# Nanobody design review: Golgi phosphoprotein 3 (GPP34)

Target, GPP34 from Actinomycetes: MNEYSQRAVPLPGEVVLLLHKRNGSHHLNANPSVTTAAAEIGELALQHRVMAERTKWKRVKLHILDPRPSGVSWTDSLLEHLVTKSGPQGKPLELSSWLSRRTSAFKEHRRRLTGHGLLTRHEHKFLGFIPHDRHVPDNLVRDSLISELRQVLRVERPIDNRLALLIALVHASNLVHAFGFDRTERRMAKSIAKGEHLGGAVEAAIAEAGAAIAAGAAAAGAGGGGGGDGGGDGGGGG

Starting nanobody: QVQLQESGGGLVQAGGSLRLSCAASGNSLSNLVMGWYRQAPGKEREFVAAIGTGGYAFYADSVKGRFTISRDNAKNTVYLQMNSLKPEDTAVYYCASVSRRYWGQGTQVTVSS

Predicted starting complex, target first:
């Protein structure tokens, strides 16, 4: 088994775990909808299914490289939706626009993690009738992931394609403070999110995807819905 | 509209090299992410490499370290340098826009053992 496959959880699943506090509440300064949608794009980039690139004027374009089904239902559904939005001429998509409109991503991946036992749903009704569920993460997995990120930021563990994207997402979603990363670690996360300090261990296209996704997520958050709790059993929203 | 024409294929012995070219006419490639795909007999067409508008490249795991995609926007051309070729690389190679709306006719690459 290679090291990549030992992480049975895709990038959006890892991000959804990190978006939950140990007690199952959300971090106040993160936009779970935008952040999870950005992680979906990051996972597709890891699989060489899409390419995300910054253009001049700080815009980010998303290109579909390979729309063929992989056999993974959430990935195949996402690719089909992207193909539809690109239209018959295959025009590149504007990433921040896509992220702002991909409002169901957080709830979809939270449901999948709950089904796999990585989140545990605790049903609650606010005022006796308003659903207000909590989803407590598997804290061994969550804390192990945070520890791995910290080790990379301290240059105690080598970085790779996946970790570069995950750090870019953690930086863009403002989770670095919530995890108690110190000033040096936060500066390193910012540099990695810009595509710096990656050496030869990270593909240049992945380094660019990380920087592009971080930029696109920031833009989508500034123009999009709030960092509100995507909790409950209801539909999309932030 | 973009019309794509591949060239540079042929027969080569294992361990050898080939350079494929993909010339475009009609519109500029400069705003397109371009790719190379291949299809071996009896198999589905598969991704080989792609190059972004800024020159960043992706590679399939099976060719990483051996193949290099590049572009020359002034010549409206995309290249695939294929080194350390193996019999498993034998296929028809297609140049395409990543929208998959514009495909070349393909060029045969045959790697003998």
């Amino acid at each position: 088994m290679n090291e990549y496959s030992q992480r049975a959880v895709p990038l959006p699943g890892e991000v959804v775990l990190l978006l939950h506090k140990r007690n199952g509440s959300h971090h106040l300064n993160a936009n779970p909808s935008v952040t999870t949608a950005a992680a979906e794009i990051g996972e597709l980039a890891l699989q060489h299914r899409v390419m995300a690139e910054r253009t001049k004027w700080k815009r980010v374009k998303l290109h579909i490289l390979d729309p063929r089904p992989s056999g993974v239902s959430w990935t195949d559904s996402l690719l089909e939706h992207l193909v539809t939005k690109s239209g018959p001429q295959g025009k590149p998509l504007e990433l921040s626009s896509w992220l702002s409109r991909r409002t169901s991503a957080f709830k979809e991946h939270r449901r999948r993690l709950t089904g796999h036992g990585l989140l545990t749903r605790h049903e609650h009704k606010f005022l006796g009738f308003i659903p207000h569920d909590r989803h407590v993460p598997d804290n061994l997995v969550r804390d192990s992931l945070i520890s791995e990120l910290r080790q990379v930021l301290r240059v105690e563990r080598p970085i790779d394609n996946r970790l570069a994207l995950l750090i870019a997402l953690v930086h863009a979603s403002n989770l670095v403070h919530a995890f108690g990363f110190d000033r040096t670690e936060r500066r390193m996360a910012k540099s990695i999110a810009k595509g710096e300090h990656l050496g030869g261990a990270v593909e240049a296209a992945i380094a660019e995807a990380g920087a592009a996704i971080a930029a696109g997520a920031a833009a989508a958050g500034a123009g999009g819905g709030g960092g509100g709790d995507g909790g409950g059993d209801g539909g999309g929203g932030g | 509209q973009v019309q794509l024409q591949e060239s540079g294929g042929g027969l080569v012995q294992a361990g050898g090299s080939l350079r494929l070219s993909c010339a475009a006419s009609g519109n500029s490639l400069s705003n397109l992410v371009m790719g190379w795909y291949r299809q071996a007999p009896g198999k589905e067409r598969e991704f080989v490499a792609a190059i972004g508008t800024g020159g960043y490249a992706f590679y399939a795991d099976s060719v990483k370290g051996r193949f290099t995609i590049s572009r020359d926007n002034a010549k409206n051309t995309v290249y695939l340098q294929m080194n350390s070729l193996k019999p498993e690389d034998t296929a028809v190679y297609y140049c395409a826009s990543v929208s998959r709306r514009y495909w070349g006719q393909g060029t045969q690459v045959t790697v003998s053992s």

The site comprised target strand residues M51, A52, E53, K61, H63 and I64, and loop residues H48, L65, P67, R68, P88, Q89, G90 and P92. Numbering runs sequentially along each chain rather than following an antibody scheme.

All structures and binding changes were computed, not measured in the lab. Each round mutated the parent sequence, meaning the best design up to that point.

## Round 1: A57V and V98T

The binder's CDR2 took A to V at position 57, and its CDR3 took V to T at position 98. The starting design could not be placed reliably, so neither old residue had known contacts. Predicted affinity declined from the parent sequence, and the pair was dropped. Placement remained uncertain, leaving the decline unexplained.

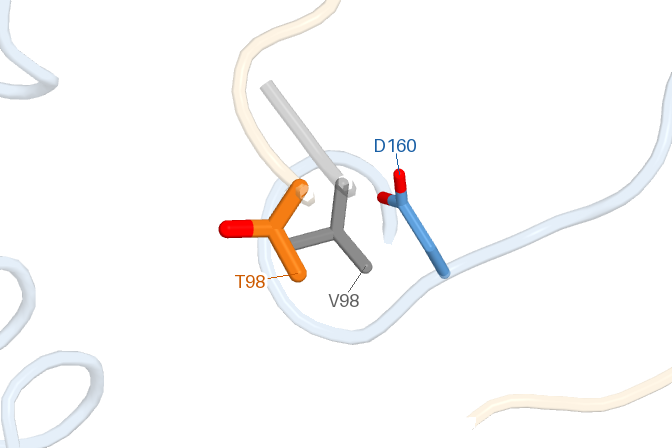
V98T near target D160, with the old binder laid onto the new pose, the old side chain gray, the new one orange and the target residue blue. Only one of the repeated predictions is pictured each time, with dashes for its possible hydrogen bonds; only those that persist from model to model count as bonds in the text.

## Round 2: S99A and R100V

CDR3 received S to A at position 99 and R to V at position 100, again with no prior contacts to consult. Predicted affinity increased, and this became the parent sequence. A defined pose emerged, with binder A99 against target P92 and binder V100 grazing target Q89. Less polar side chains may have suited this proline-rich loop, though neither mutation was tested alone.

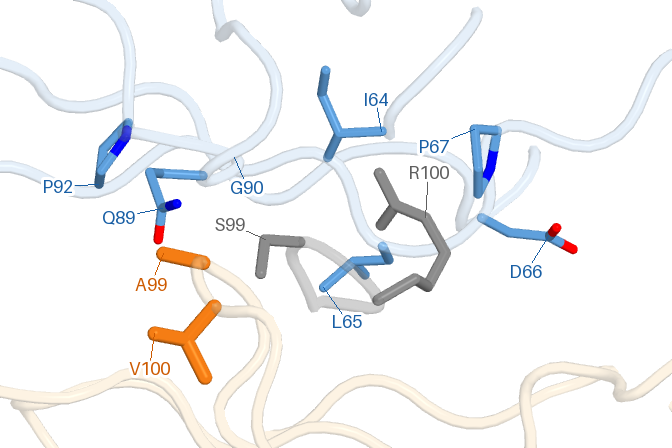
S99A and R100V with target I64, P67, Q89 and P92.

## Round 3: G54E

The mutation was G to E at position 54, where the CDR2 glycine had brushed target E53. The computed binding verdict was much worse, and glycine stayed. No reliable pose remained. Glutamate may have repelled target E53, or the loop may have needed glycine's backbone freedom.

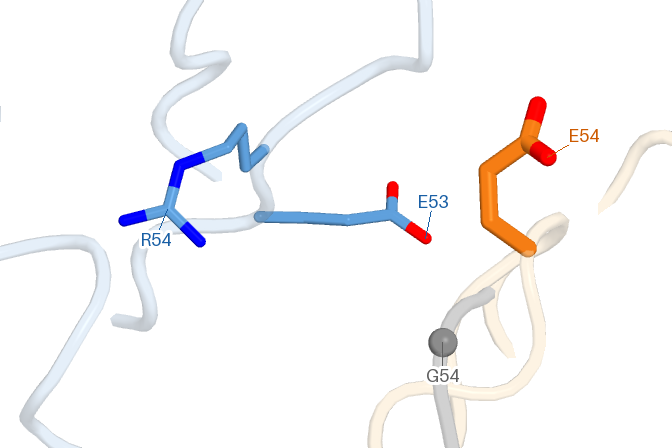
G54E beside target E53 and R54.

## Round 4: A99K and R101T

This round combined A to K at position 99 with R to T at position 101 in CDR3. The alanine had rested on target P92, and the arginine had just reached Q89. The pair was a loss for predicted binding and was discarded. The pose became uncertain. A long, charged lysine may have fitted poorly against proline, but the threonine could also have contributed.

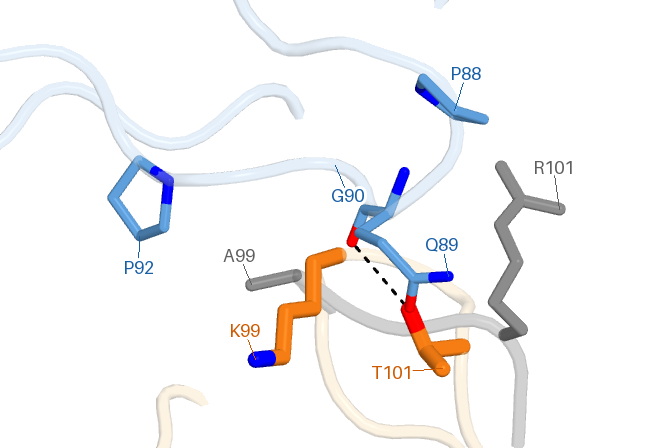
A99K and R101T with target P88, Q89, G90 and P92.

## Round 5: G52I and V98L

The binder took G to I at position 52 in CDR2 and V to L at position 98 in CDR3. The glycine had lightly contacted target M51 and E53, while the valine had sat against L65. Modelled affinity showed a steep decline, and the parent sequence stood. The variant could not be placed with confidence. Either larger side chain could have crowded the interface.

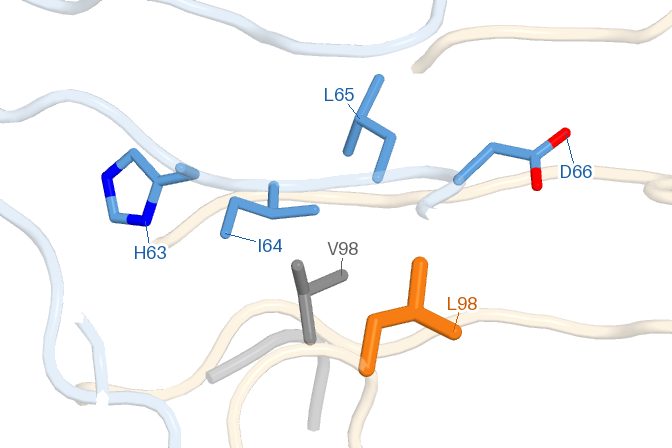
V98L with target H63, I64, L65 and D66.

## Round 6: G52Y and T53L

CDR2 received G to Y at position 52 and T to L at position 53. The glycine had skimmed target M51 and E53, and the threonine had hydrogen-bonded to E53, including through the backbone. Expected affinity decreased sharply, so neither mutation was kept. No dependable pose emerged. Losing threonine's hydroxyl and forcing a ring into glycine's space were both plausible causes.

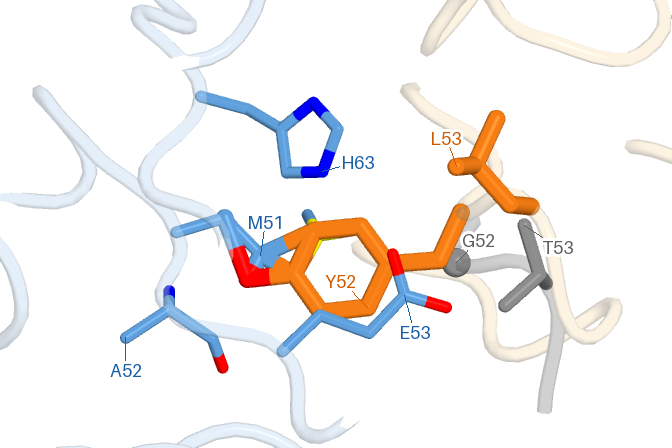
G52Y and T53L with target M51, A52, E53 and H63.

## Round 7: V33L

The mutation was V to L at position 33 in CDR1, where valine had packed against target M51 and H63. Predicted binding worsened greatly, and valine was retained. The binder lost its defined placement, suggesting that this spot needed valine's compact, branched shape as well as its hydrophobicity.

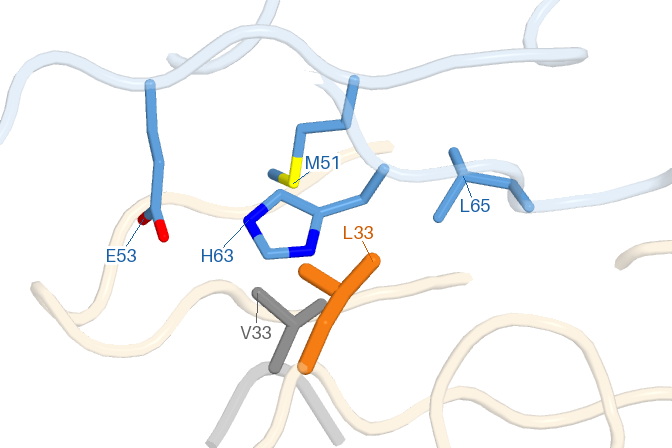
V33L with target M51, E53, H63 and L65.

## Round 8: I51R and Y56R

CDR2 took I to R at position 51 and Y to R at position 56. The isoleucine had marginal contact with target M51, and the tyrosine had lain against A204, A205 and E208. The pair was a large loss for computed binding and was set aside. No contacts could be trusted. Despite the nearby acidic E208 on the target, two arginines may have cost ring packing or disturbed the binder's own fold.

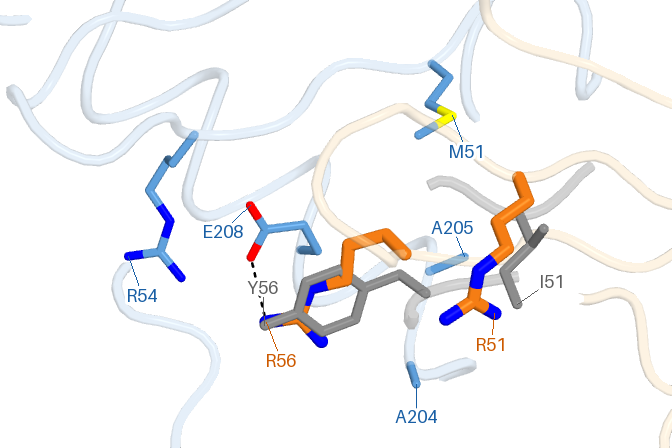
Y56R and I51R with target M51, R54, A204, A205 and E208.

## Round 9: A57M

The mutation was A to M at position 57, whose alanine had grazed target A205. Predicted affinity fell far below that of the parent sequence, which was kept. The pose was unresolved, and there may have been too little room for methionine.

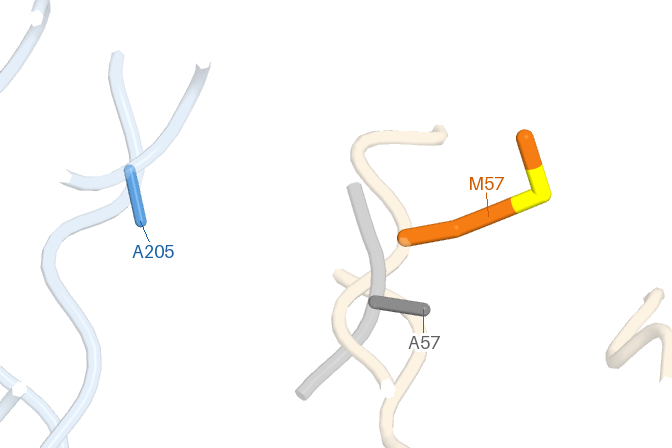
A57M beside target A205.

## Round 10: Y56K and A57G

The binder received Y to K at position 56 and A to G at position 57. The tyrosine had covered target A204, A205 and E208, with the alanine just reaching A205. Modelled affinity decreased steeply, and both mutations were dropped. Placement was again unreliable. As in round 8, a positive side chain had replaced the ring, hinting that tyrosine mattered, although neither round isolated it.

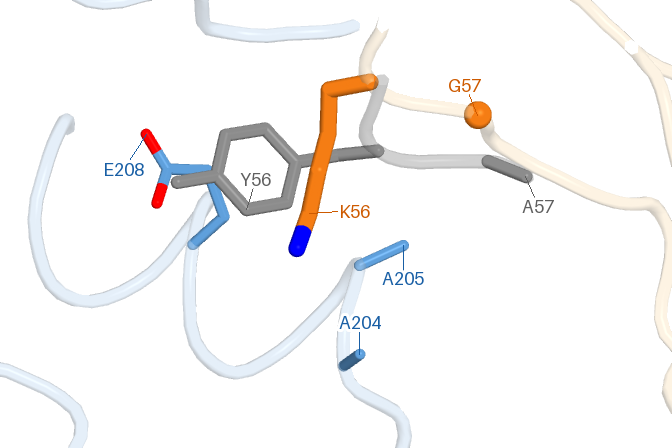
Y56K and A57G with target A204, A205 and E208.

## Round 11: V33N

CDR1 took V to N at position 33, replacing the valine that lay on target M51 and H63. The predicted verdict was much worse binding, so valine stayed. No convincing pose was found. Since both polar asparagine and larger leucine fared badly, the position probably needed a small, nonpolar residue.

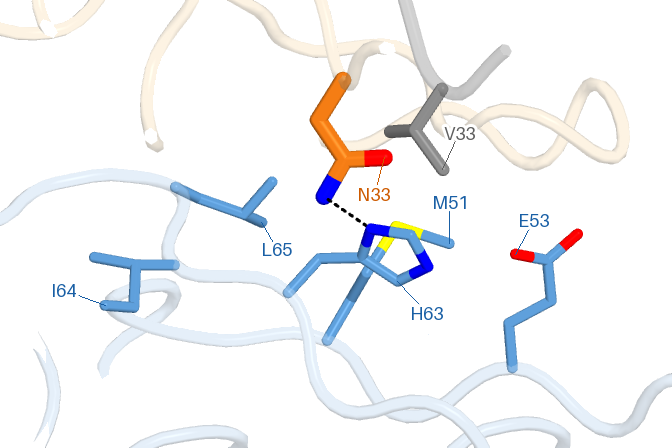
V33N with target M51, E53, H63, I64 and L65.

## Round 12: F58W and Y59N

CDR2 received F to W at position 58 and Y to N at position 59. The phenylalanine had contacted target A45, H48, V50, M51, L65, A205 and I206, and the tyrosine had a backbone hydrogen bond with H48. The pair was roughly neutral for predicted binding and was not carried forward.

Binder W58 kept target H48, M51, L65 and A205, lost the others and added A209. Binder N59 only brushed target H48, and binder A50 lost its packing against target L65. The site apparently accommodated a larger ring, though opposing effects of the two mutations could have cancelled.

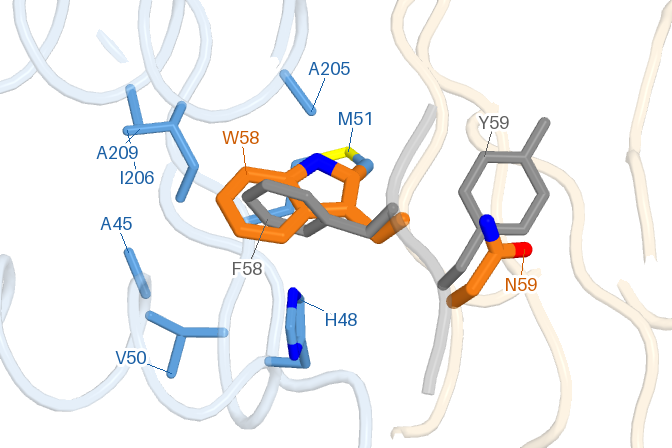
F58W and Y59N with target H48, M51, A205, I206 and A209.

## Round 13: V98P and R101G

CDR3 took V to P at position 98 and R to G at position 101. The valine had leaned on target L65, and the arginine had lightly touched Q89. Computed affinity showed an improvement, making this the parent sequence.

Binder P98 lay against target P67, while G101 made no consistent contact. In CDR2, T53 gained a hydrogen bond to target K61, and G54 and G55 gained backbone hydrogen bonds to target E53. Binder V33, Y56 and Y59 lost their respective interactions with target M51, A204 and H48. A reshaped CDR3 may have let CDR2 settle better against the strand, but the credit could not be assigned to either mutation.

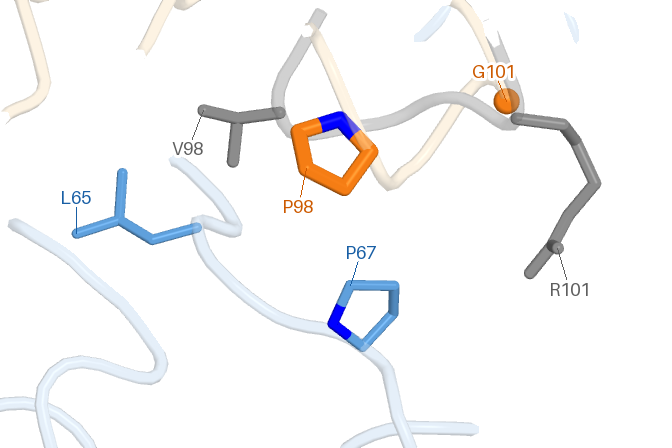
V98P and R101G with target L65 and P67, the old binder laid onto the new pose.

## Round 14: F58D

The mutation was F to D at position 58, where the ring had contacted target H48, M51, L65, A205 and I206. Predicted affinity increased greatly over the parent sequence, and the mutation was kept.

Binder D58 hydrogen-bonded to target H48 and still packed against M51. Binder D61 also no longer sat close to the like-charged target E203. A polar partner for histidine, together with reduced repulsion, may have outweighed the lost hydrophobic contacts.

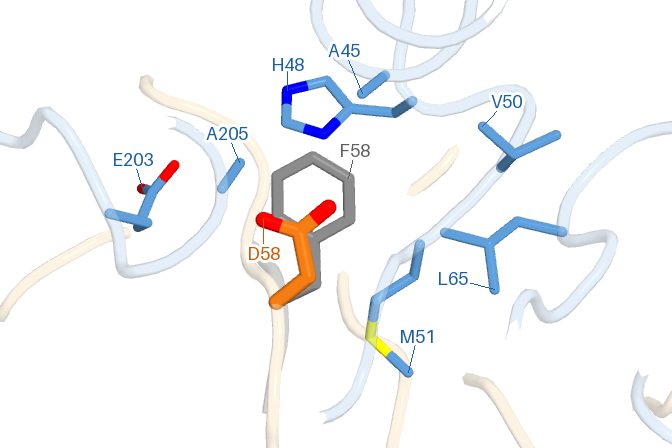
F58D with target H48, M51, L65, E203 and A205.

## The resulting design and the target's preferences

The best design carried S99A, R100V, V98P, R101G and F58D. It had a confidently modelled interface and was predicted to bind far better than the start.

Final nanobody: QVQLQESGGGLVQAGGSLRLSCAASGNSLSNLVMGWYRQAPGKEREFVAAIGTGGYADYADSVKGRFTISRDNAKNTVYLQMNSLKPEDTAVYYCASPAVGYWGQGTQVTVSS

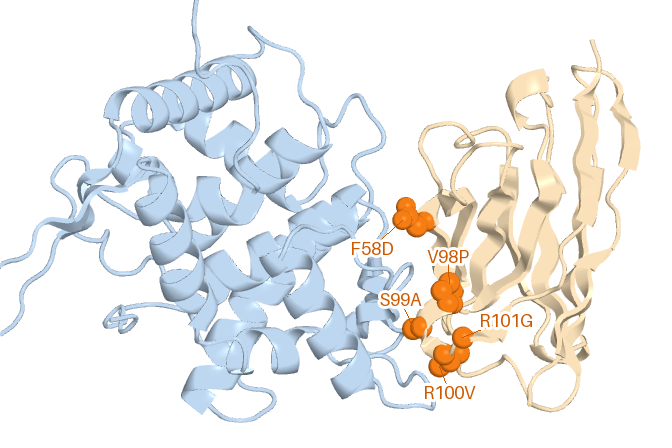
The whole final complex, with the target pale blue, the binder pale orange and side chains that differ from the start as orange spheres.

CDR2 carried much of the modelled interface. Binder T53 through Y56 formed backbone hydrogen bonds with target E53. T53 also engaged target K61 and H63, and Y56 lay on target M51. Binder V33 and A50 packed against target H63 and L65, respectively. From the framework, Y37 hydrogen-bonded to the backbone of target L65, R45 made a backbone hydrogen bond with target R68, and F47 rested on target H48 and L65.

The predictions favored aspartate over phenylalanine at binder position 58, facing target H48, and compact, nonpolar valine at 33. In CDR3 they favored nonpolar P98, A99 and V100, which ended against target P67, I64 and Q89, together with G101, although these arrived in pairs. They disfavored leucine or asparagine at 33, glutamate at 54 and methionine at 57. On the weaker evidence of paired mutations, they also argued against bulk at 52, loss of threonine at 53, and positive charge at 51, 56 or 99.